The target is the ferredoxin subunit of nitrite reductase and ring-hydroxylating dioxygenase from Solitalea, possibly a single domain of it: MAVKWYKLEGINWIEQDNRNYSLAFQKIGSAKICLLKRGDAIDAFQNKCPHAGGSLSEGWVENDSIVCPVHRHKFDIKNGRETTEQGNCIRIYPVKIIDADLFIGLPVSYLNPINWFK

The starting binder is an antibody Fv: VH: EVQLVESGGDLVKPGGSLKLSCAASGFSFEYYEMSWVRQTPDKRLEWVATISSSGSSTYYPDTVKGRFTISRDNAKNTLYLQMSSLKSEDTAMYYCTRPPTYSVSLEGDMAYWGQGTSVTVSS VL: NIMMTQSPSSLAVSAGEKVTMNCKSSQSLASPWLVAENLAWYQQKPGQSPKLLIYWVDMRASGVPDRFTGSGSGTDFTLTISSVQTEDLAVYYCHQSNPGSPPTFGGGTKLEIK

Co-folded model of the target and the binder:
């Protein structure tokens, strides 16, 4: 799958109850993205919980998982697999630093304007 | 700026035990998975163990499972490898690594290796 | 487990020549949950630790000259050095660390300069 890199700007990081991490929401084209910052580490993944459609950016982190606030389904932050049930996954997006700016890699199909209006 | 410094390598007899340490600095250690990788005398690289950022998950190849234990102390920024029932085929240079993932450090590099610590298992 | 097979095991070239080395995985590294294969190339010069050269198939690590190019997808991956320099004498390893699979290394390709 071809990937295009997008600069992330204006990230509204929300600190999580003194747990030493922050969550943010970003929308780029059709992609709705949850960002997680823990110290100097940044992870990016799909924002929509596949189980009930909850927003993962409104959840919390337990150990190595993001927890959906709706039914507490847990997804491994690094591989996207659900740790509470088999069969559900969230998409994981690569991020990188170029000249002190943060970029996210998205599938080229997310960039087609036709897909934004559905 | 990122540093991984291994220690604890030694000469041991078959059946012996040894504990390796890796001091990490220059990054938020507690939010990265860490691994041990060894290089045998024939220069092959072999993955030995991986531990998740919290320490709640550990993974091993069959060649060391049940004999080696990876652990971490996030308060001390230290990674460990407890080795027991050592065999001659465990002779290698042992590297502490922060392997490449989809996470990024704000410093920009995707992976780091220490200088290694030498383990020799010999009669 | 995903086996990584490198070829050739060794080669010798003159400075300025183009070099191509191959890495083949026993299973596809592509995944619908991952937008990029987590395949890396490491360079190990004599007496040194491995150093990251290429990550995510084709991304150069910091400070890596643009004569080094990674390419490939699925099961077949290539490292190319467009004009070999004398300082490129090393063993080159491919490495997969796709989530959900044990990480594995190729057997290495030793590059010598005539």

Residues are numbered sequentially along each chain. The heavy chain meets a polar region around target D40, D43 and D64, and its CDR-H3 reaches the strand carrying target V95 to I97. The light chain covers the adjoining surface around target I92 and P94. All structures and binding effects are model predictions, and experiments could disagree. Each design is compared with the parent sequence, meaning the best one so far.

The first design carries light-chain L34Y in CDR-L1, where the leucine only grazes target I92. The edit is predicted to make a tighter binder and is carried forward. The tyrosine packs against target N79 and I92 and hydrogen-bonds to the N79 backbone, while light-chain W33 gains contact with target R91. A longer, hydroxyl-tipped ring appears to reach surface that leucine leaves unused.

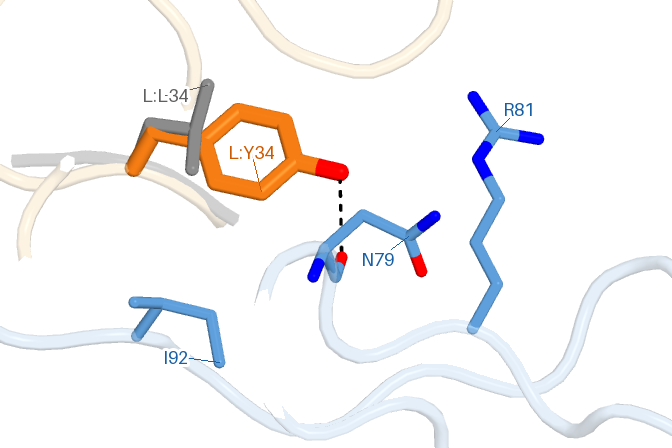
Light-chain L34Y beside target N79, R81 and I92, with the old side chain gray, the new one orange and target residues blue. The close-ups each come from a single predicted structure, whose polar contacts are dashed; the discussion ignores those that don't recur across predictions.

Heavy-chain G26S and Y32L come next, both in CDR-H1. The glycine brushes target D40, and the tyrosine hydrogen-bonds to D40 and rests against it and A41. When the pair is introduced, predicted binding weakens. Neither new residue keeps a steady contact. Leucine cannot donate a side-chain hydrogen bond to the aspartate, a plausible cost, although the edits are not tested separately.

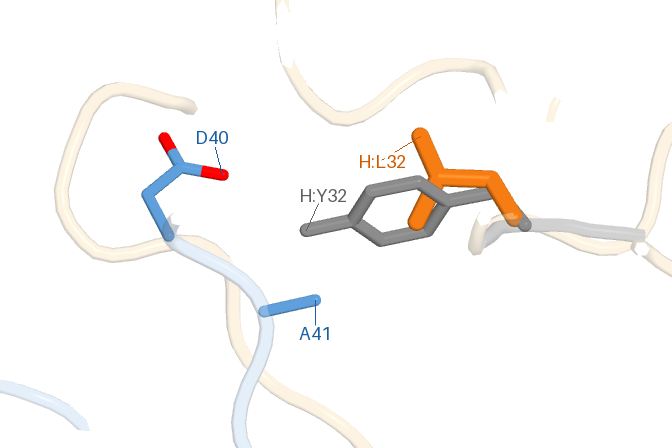
Heavy-chain Y32L with target D40 and A41.

Light-chain S31N and Y34G replace a serine that skims target M1 and the tyrosine lying against target N79 and I92. The modelled grip loosens. The asparagine finds no stable partner, the glycine makes only glancing contacts, and light-chain W33 loses its backbone hydrogen bond to target I92. Removing the ring and adding flexibility may unsettle CDR-L1, though S31N could contribute.

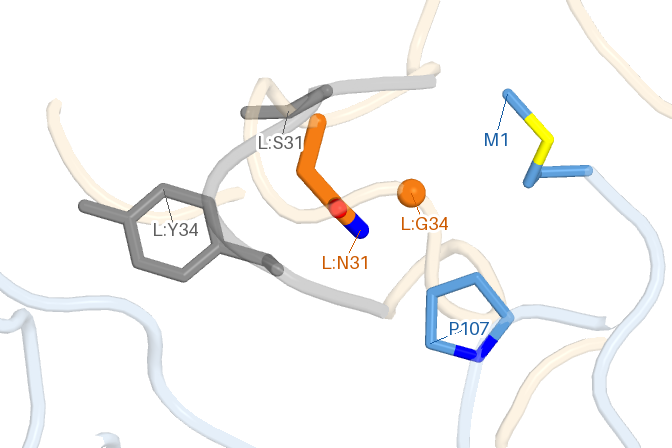
Light-chain Y34G and S31N near target M1 and P107, with the old binder laid onto the new pose.

Heavy-chain S53D and L106V are made together. The serine's backbone hydrogen-bonds to target D64, while the leucine shares a backbone hydrogen bond with target D40 and packs against D40, I42 and I97. The model suggests little effect on recognition, and the parent sequence stays. The new aspartate forms a salt bridge with target R38 but sits near the like-charged D64. The valine loses the backbone bond and the I42 contact, so gains and losses may cancel.

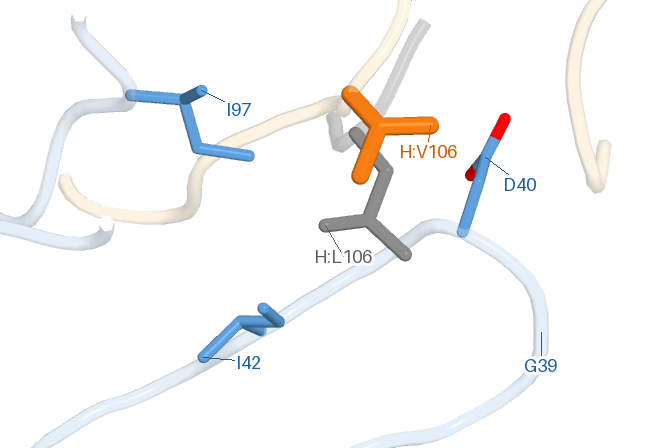
Heavy-chain L106V with target G39, D40, I42 and I97.

Heavy-chain Y32H exchanges the ring that hydrogen-bonds to target D40 and touches A41. Relative to the parent sequence, the variant is predicted to bind more tightly, and the edit is kept. Histidine preserves the hydrogen bond and the A41 contact. A compact donor may suit the aspartate better, but no added contact explains the gain.

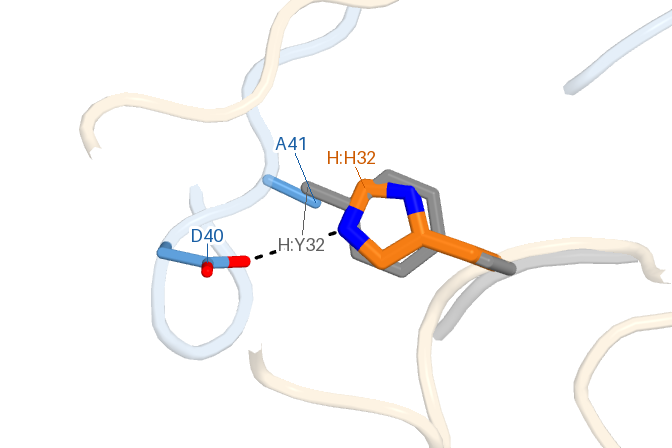
Heavy-chain Y32H with target D40 and A41.

Heavy-chain S28E alters a CDR-H1 serine that hydrogen-bonds to both the backbone and side chain of target D40. With it in place, computed binding is weaker. The glutamate retains the bonds involving backbone atoms and packs against target G39 and D40, but it brings a negative charge close to D40. Repulsion and loss of the serine hydroxyl are the likely costs.

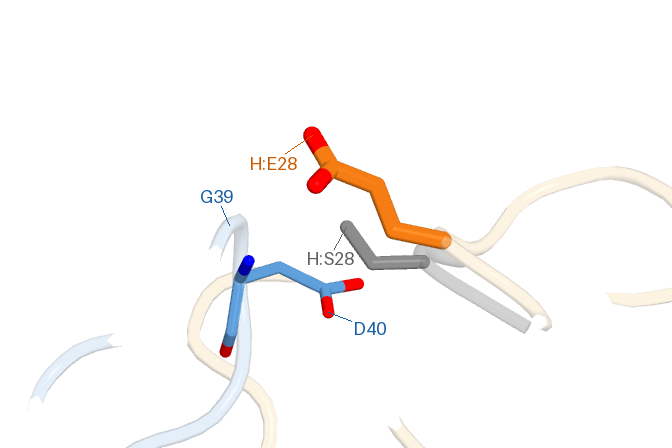
Heavy-chain S28E with target G39 and D40.

In CDR-H3, heavy-chain Y102L replaces a tyrosine that lies on target I92 and P94 and shares a backbone hydrogen bond with V95. The variant's predicted hold on the target slackens. Leucine keeps all these contacts, so they do not explain the decline. A broad, flat ring may simply fit this surface better.

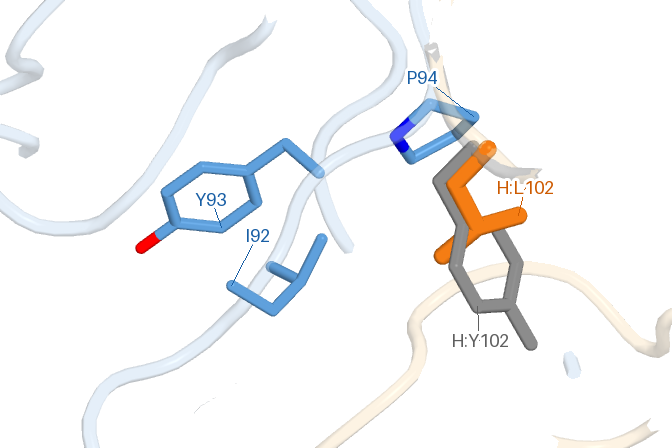
Heavy-chain Y102L with target I92, Y93 and P94.

Light-chain P32I changes a proline whose backbone hydrogen-bonds to target R91. The model indicates essentially unchanged recognition, and the edit is not adopted. Isoleucine makes the same bond, which presumably depends little on the side chain.

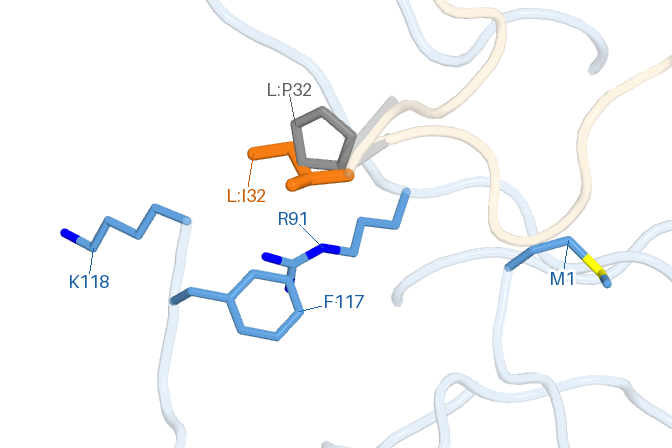
Light-chain P32I with target M1, R91, F117 and K118.

The next design pairs heavy-chain S28E with S56V, changing serines that hydrogen-bond to target D40 and D64, respectively. It is expected to be a looser binder than the parent sequence. The glutamate hydrogen-bonds to D40 only through its own backbone, and the valine trades the D64 bond for packing on target N63. Both aspartates lose a hydroxyl partner, but S28E is already unfavorable alone, so the effect of S56V is uncertain.

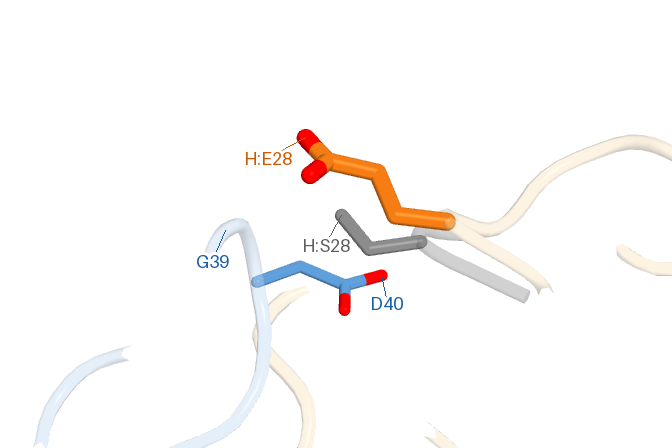
Heavy-chain S28E with target G39 and D40.

Heavy-chain S28E is then combined with Y102L, altering the serine at target D40 and the ring over target I92 and P94. Together they weaken predicted binding sharply. The glutamate keeps only its backbone hydrogen bond to D40, while the leucine retains the tyrosine's contacts and adds target Y93. Each edit is unfavorable alone, and their costs appear to accumulate.

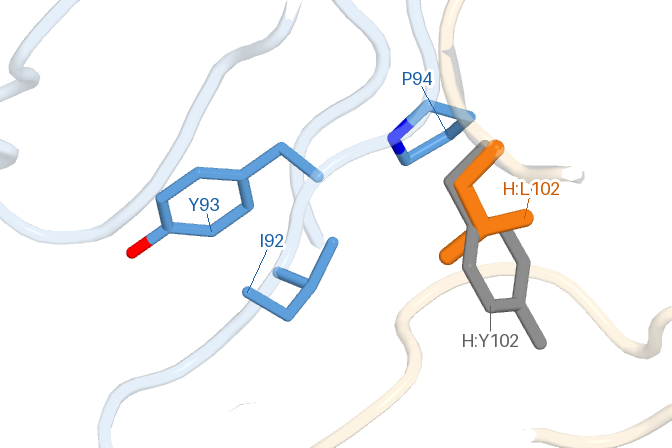
Heavy-chain Y102L with target I92, Y93 and P94.

Another design joins heavy-chain S28E, at the serine bonded to target D40, with light-chain M59E, at a CDR-L2 methionine resting on target K96. Its computed grip is looser. Light-chain E59 forms a salt bridge with K96, while heavy-chain E28 again lacks the serine's side-chain bonds. Any benefit from the charge pair seems too small to offset S28E.

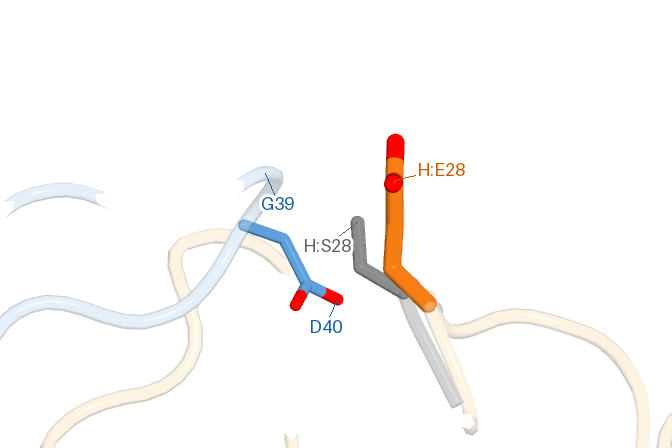
Heavy-chain S28E with target G39 and D40.

Light-chain A36V and M59E change an alanine at the edge of target P94 and the methionine against target K96. The model suggests that the pair enhances recognition, and both edits enter the parent sequence. The valine packs on P94, and the glutamate both lies along K96 and forms a salt bridge with it. Heavy-chain Y31 also gains a backbone hydrogen bond to target K78. Fuller packing and complementary charge are both plausible causes, as neither edit is tested alone.

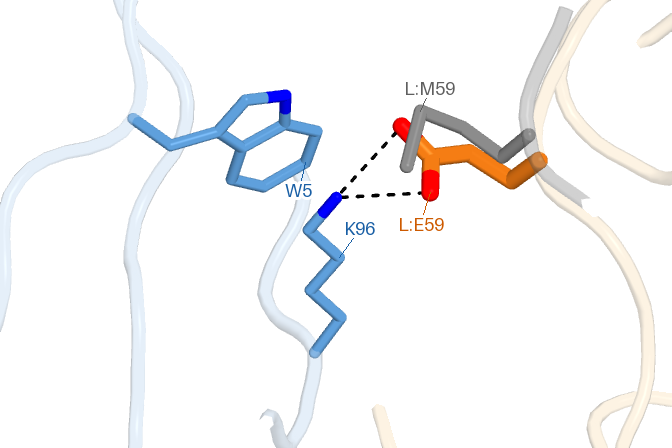
Light-chain M59E with target W5 and K96.

Heavy-chain S103N enlarges a serine that touches target D43 and hydrogen-bonds to K78. It is predicted to make the binder neither tighter nor looser and is not retained. The asparagine hydrogen-bonds to D43 instead, so one polar contact apparently substitutes for another.

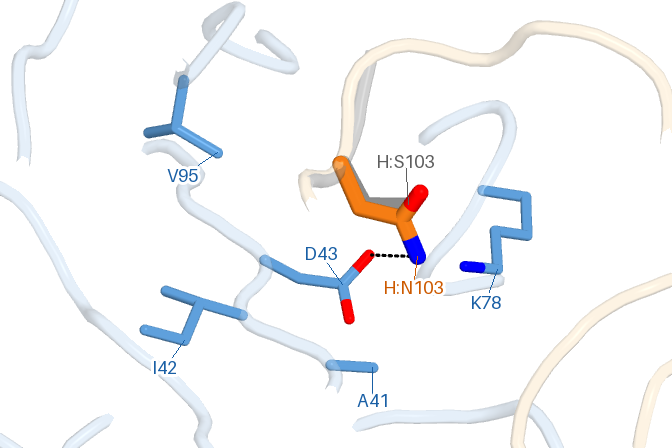
Heavy-chain S103N with target A41, I42, D43, K78 and V95.

Heavy-chain V104T affects a valine that shares a backbone hydrogen bond with target I42 and nestles among I42, V95, K96 and I97. On its introduction, predicted binding is left about the same, so valine stays. Threonine loses the I42 packing but keeps the backbone bond and the other contacts, probably because its branched shape is so similar.

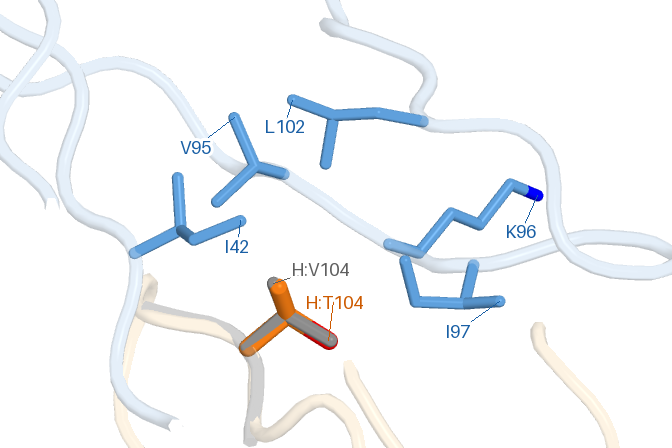
Heavy-chain V104T with target I42, V95, K96, I97 and L102.

Heavy-chain Y102I revisits the tyrosine that covers target I92 and P94 and bonds to the V95 backbone. The modelled grip of this variant weakens. Isoleucine touches only I92, and the backbone bond disappears. Like leucine, it lacks the flat ring, and its branch next to the backbone may further disturb the loop.

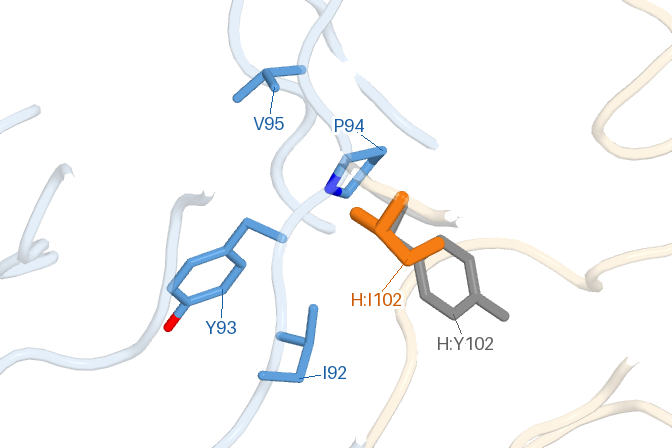
Heavy-chain Y102I with target I92, Y93, P94 and V95.

Heavy-chain S103T adds a methyl group to the serine that contacts target D43 and K78. The model finds no clear change in recognition, and the parent sequence stands. Threonine packs against target A41 and D43 and hydrogen-bonds to D43, but the K78 bond goes, and heavy-chain Y102 loses contact with target P94 and V95. These changes may roughly balance.

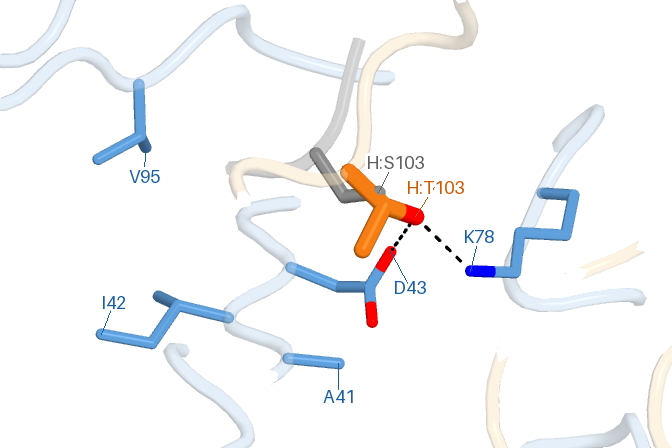
Heavy-chain S103T with target A41, I42, D43, K78 and V95.

Heavy-chain Y102L is also tried in the parent sequence carrying light-chain V36 and E59, where the tyrosine still meets target I92, P94 and V95. The edit is expected to give a looser binder and is discarded. Leucine keeps those contacts and adds target Y93, but light-chain Y34 loses its hold on target N79. The heavy-chain ring may help support the neighboring light-chain loop in this design.

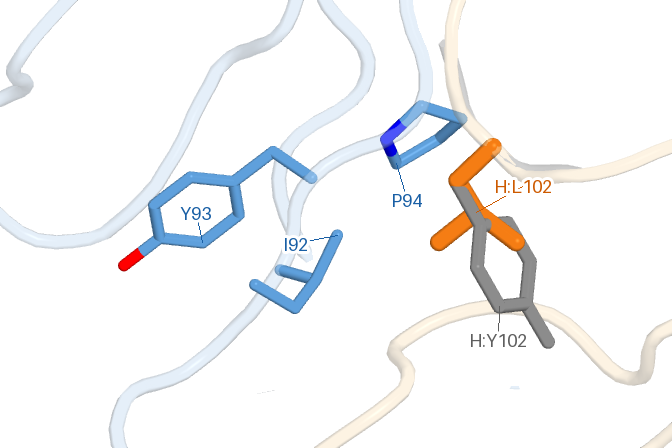
Heavy-chain Y102L with target I92, Y93 and P94.

The best design overall carries heavy-chain Y32H and light-chain L34Y, A36V and M59E. It is predicted to bind far better than the starting Fv, with a confidently modelled interface.

Its sequence is: VH: EVQLVESGGDLVKPGGSLKLSCAASGFSFEYHEMSWVRQTPDKRLEWVATISSSGSSTYYPDTVKGRFTISRDNAKNTLYLQMSSLKSEDTAMYYCTRPPTYSVSLEGDMAYWGQGTSVTVSS VL: NIMMTQSPSSLAVSAGEKVTMNCKSSQSLASPWYVVENLAWYQQKPGQSPKLLIYWVDERASGVPDRFTGSGSGTDFTLTISSVQTEDLAVYYCHQSNPGSPPTFGGGTKLEIK

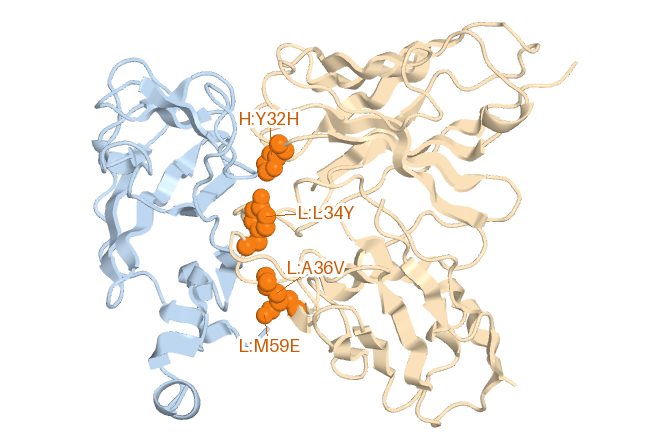
The final complex, with the target pale blue, the binder pale orange and side chains that differ from the start as orange spheres.

Against this target, the predictions favor compact hydrogen-bond donors around D40: serine at heavy-chain 28 and histidine at heavy-chain 32. The CDR-H2 serines pair with target D64, although none is tested alone. Around target I92 and P94, the predictions favor tyrosine at both heavy-chain 102 and light-chain 34, the latter also reaching the target N79 backbone. Valine at light-chain 36 and glutamate at light-chain 59, facing target P94 and K96, are favored as a pair.

Heavy-chain V104 and L106 and light-chain W33 supply backbone hydrogen bonds and packing in the final model. There is some latitude: heavy-chain 103 accepts serine, asparagine or threonine, heavy-chain 104 valine or threonine, and light-chain 32 proline or isoleucine. The predictions disfavor glutamate at heavy-chain 28, beside target D40, and leucine or isoleucine at heavy-chain 102, especially E28 and L102 together. On the weaker evidence of paired edits, leucine at heavy-chain 32 and glycine at light-chain 34 are also best avoided.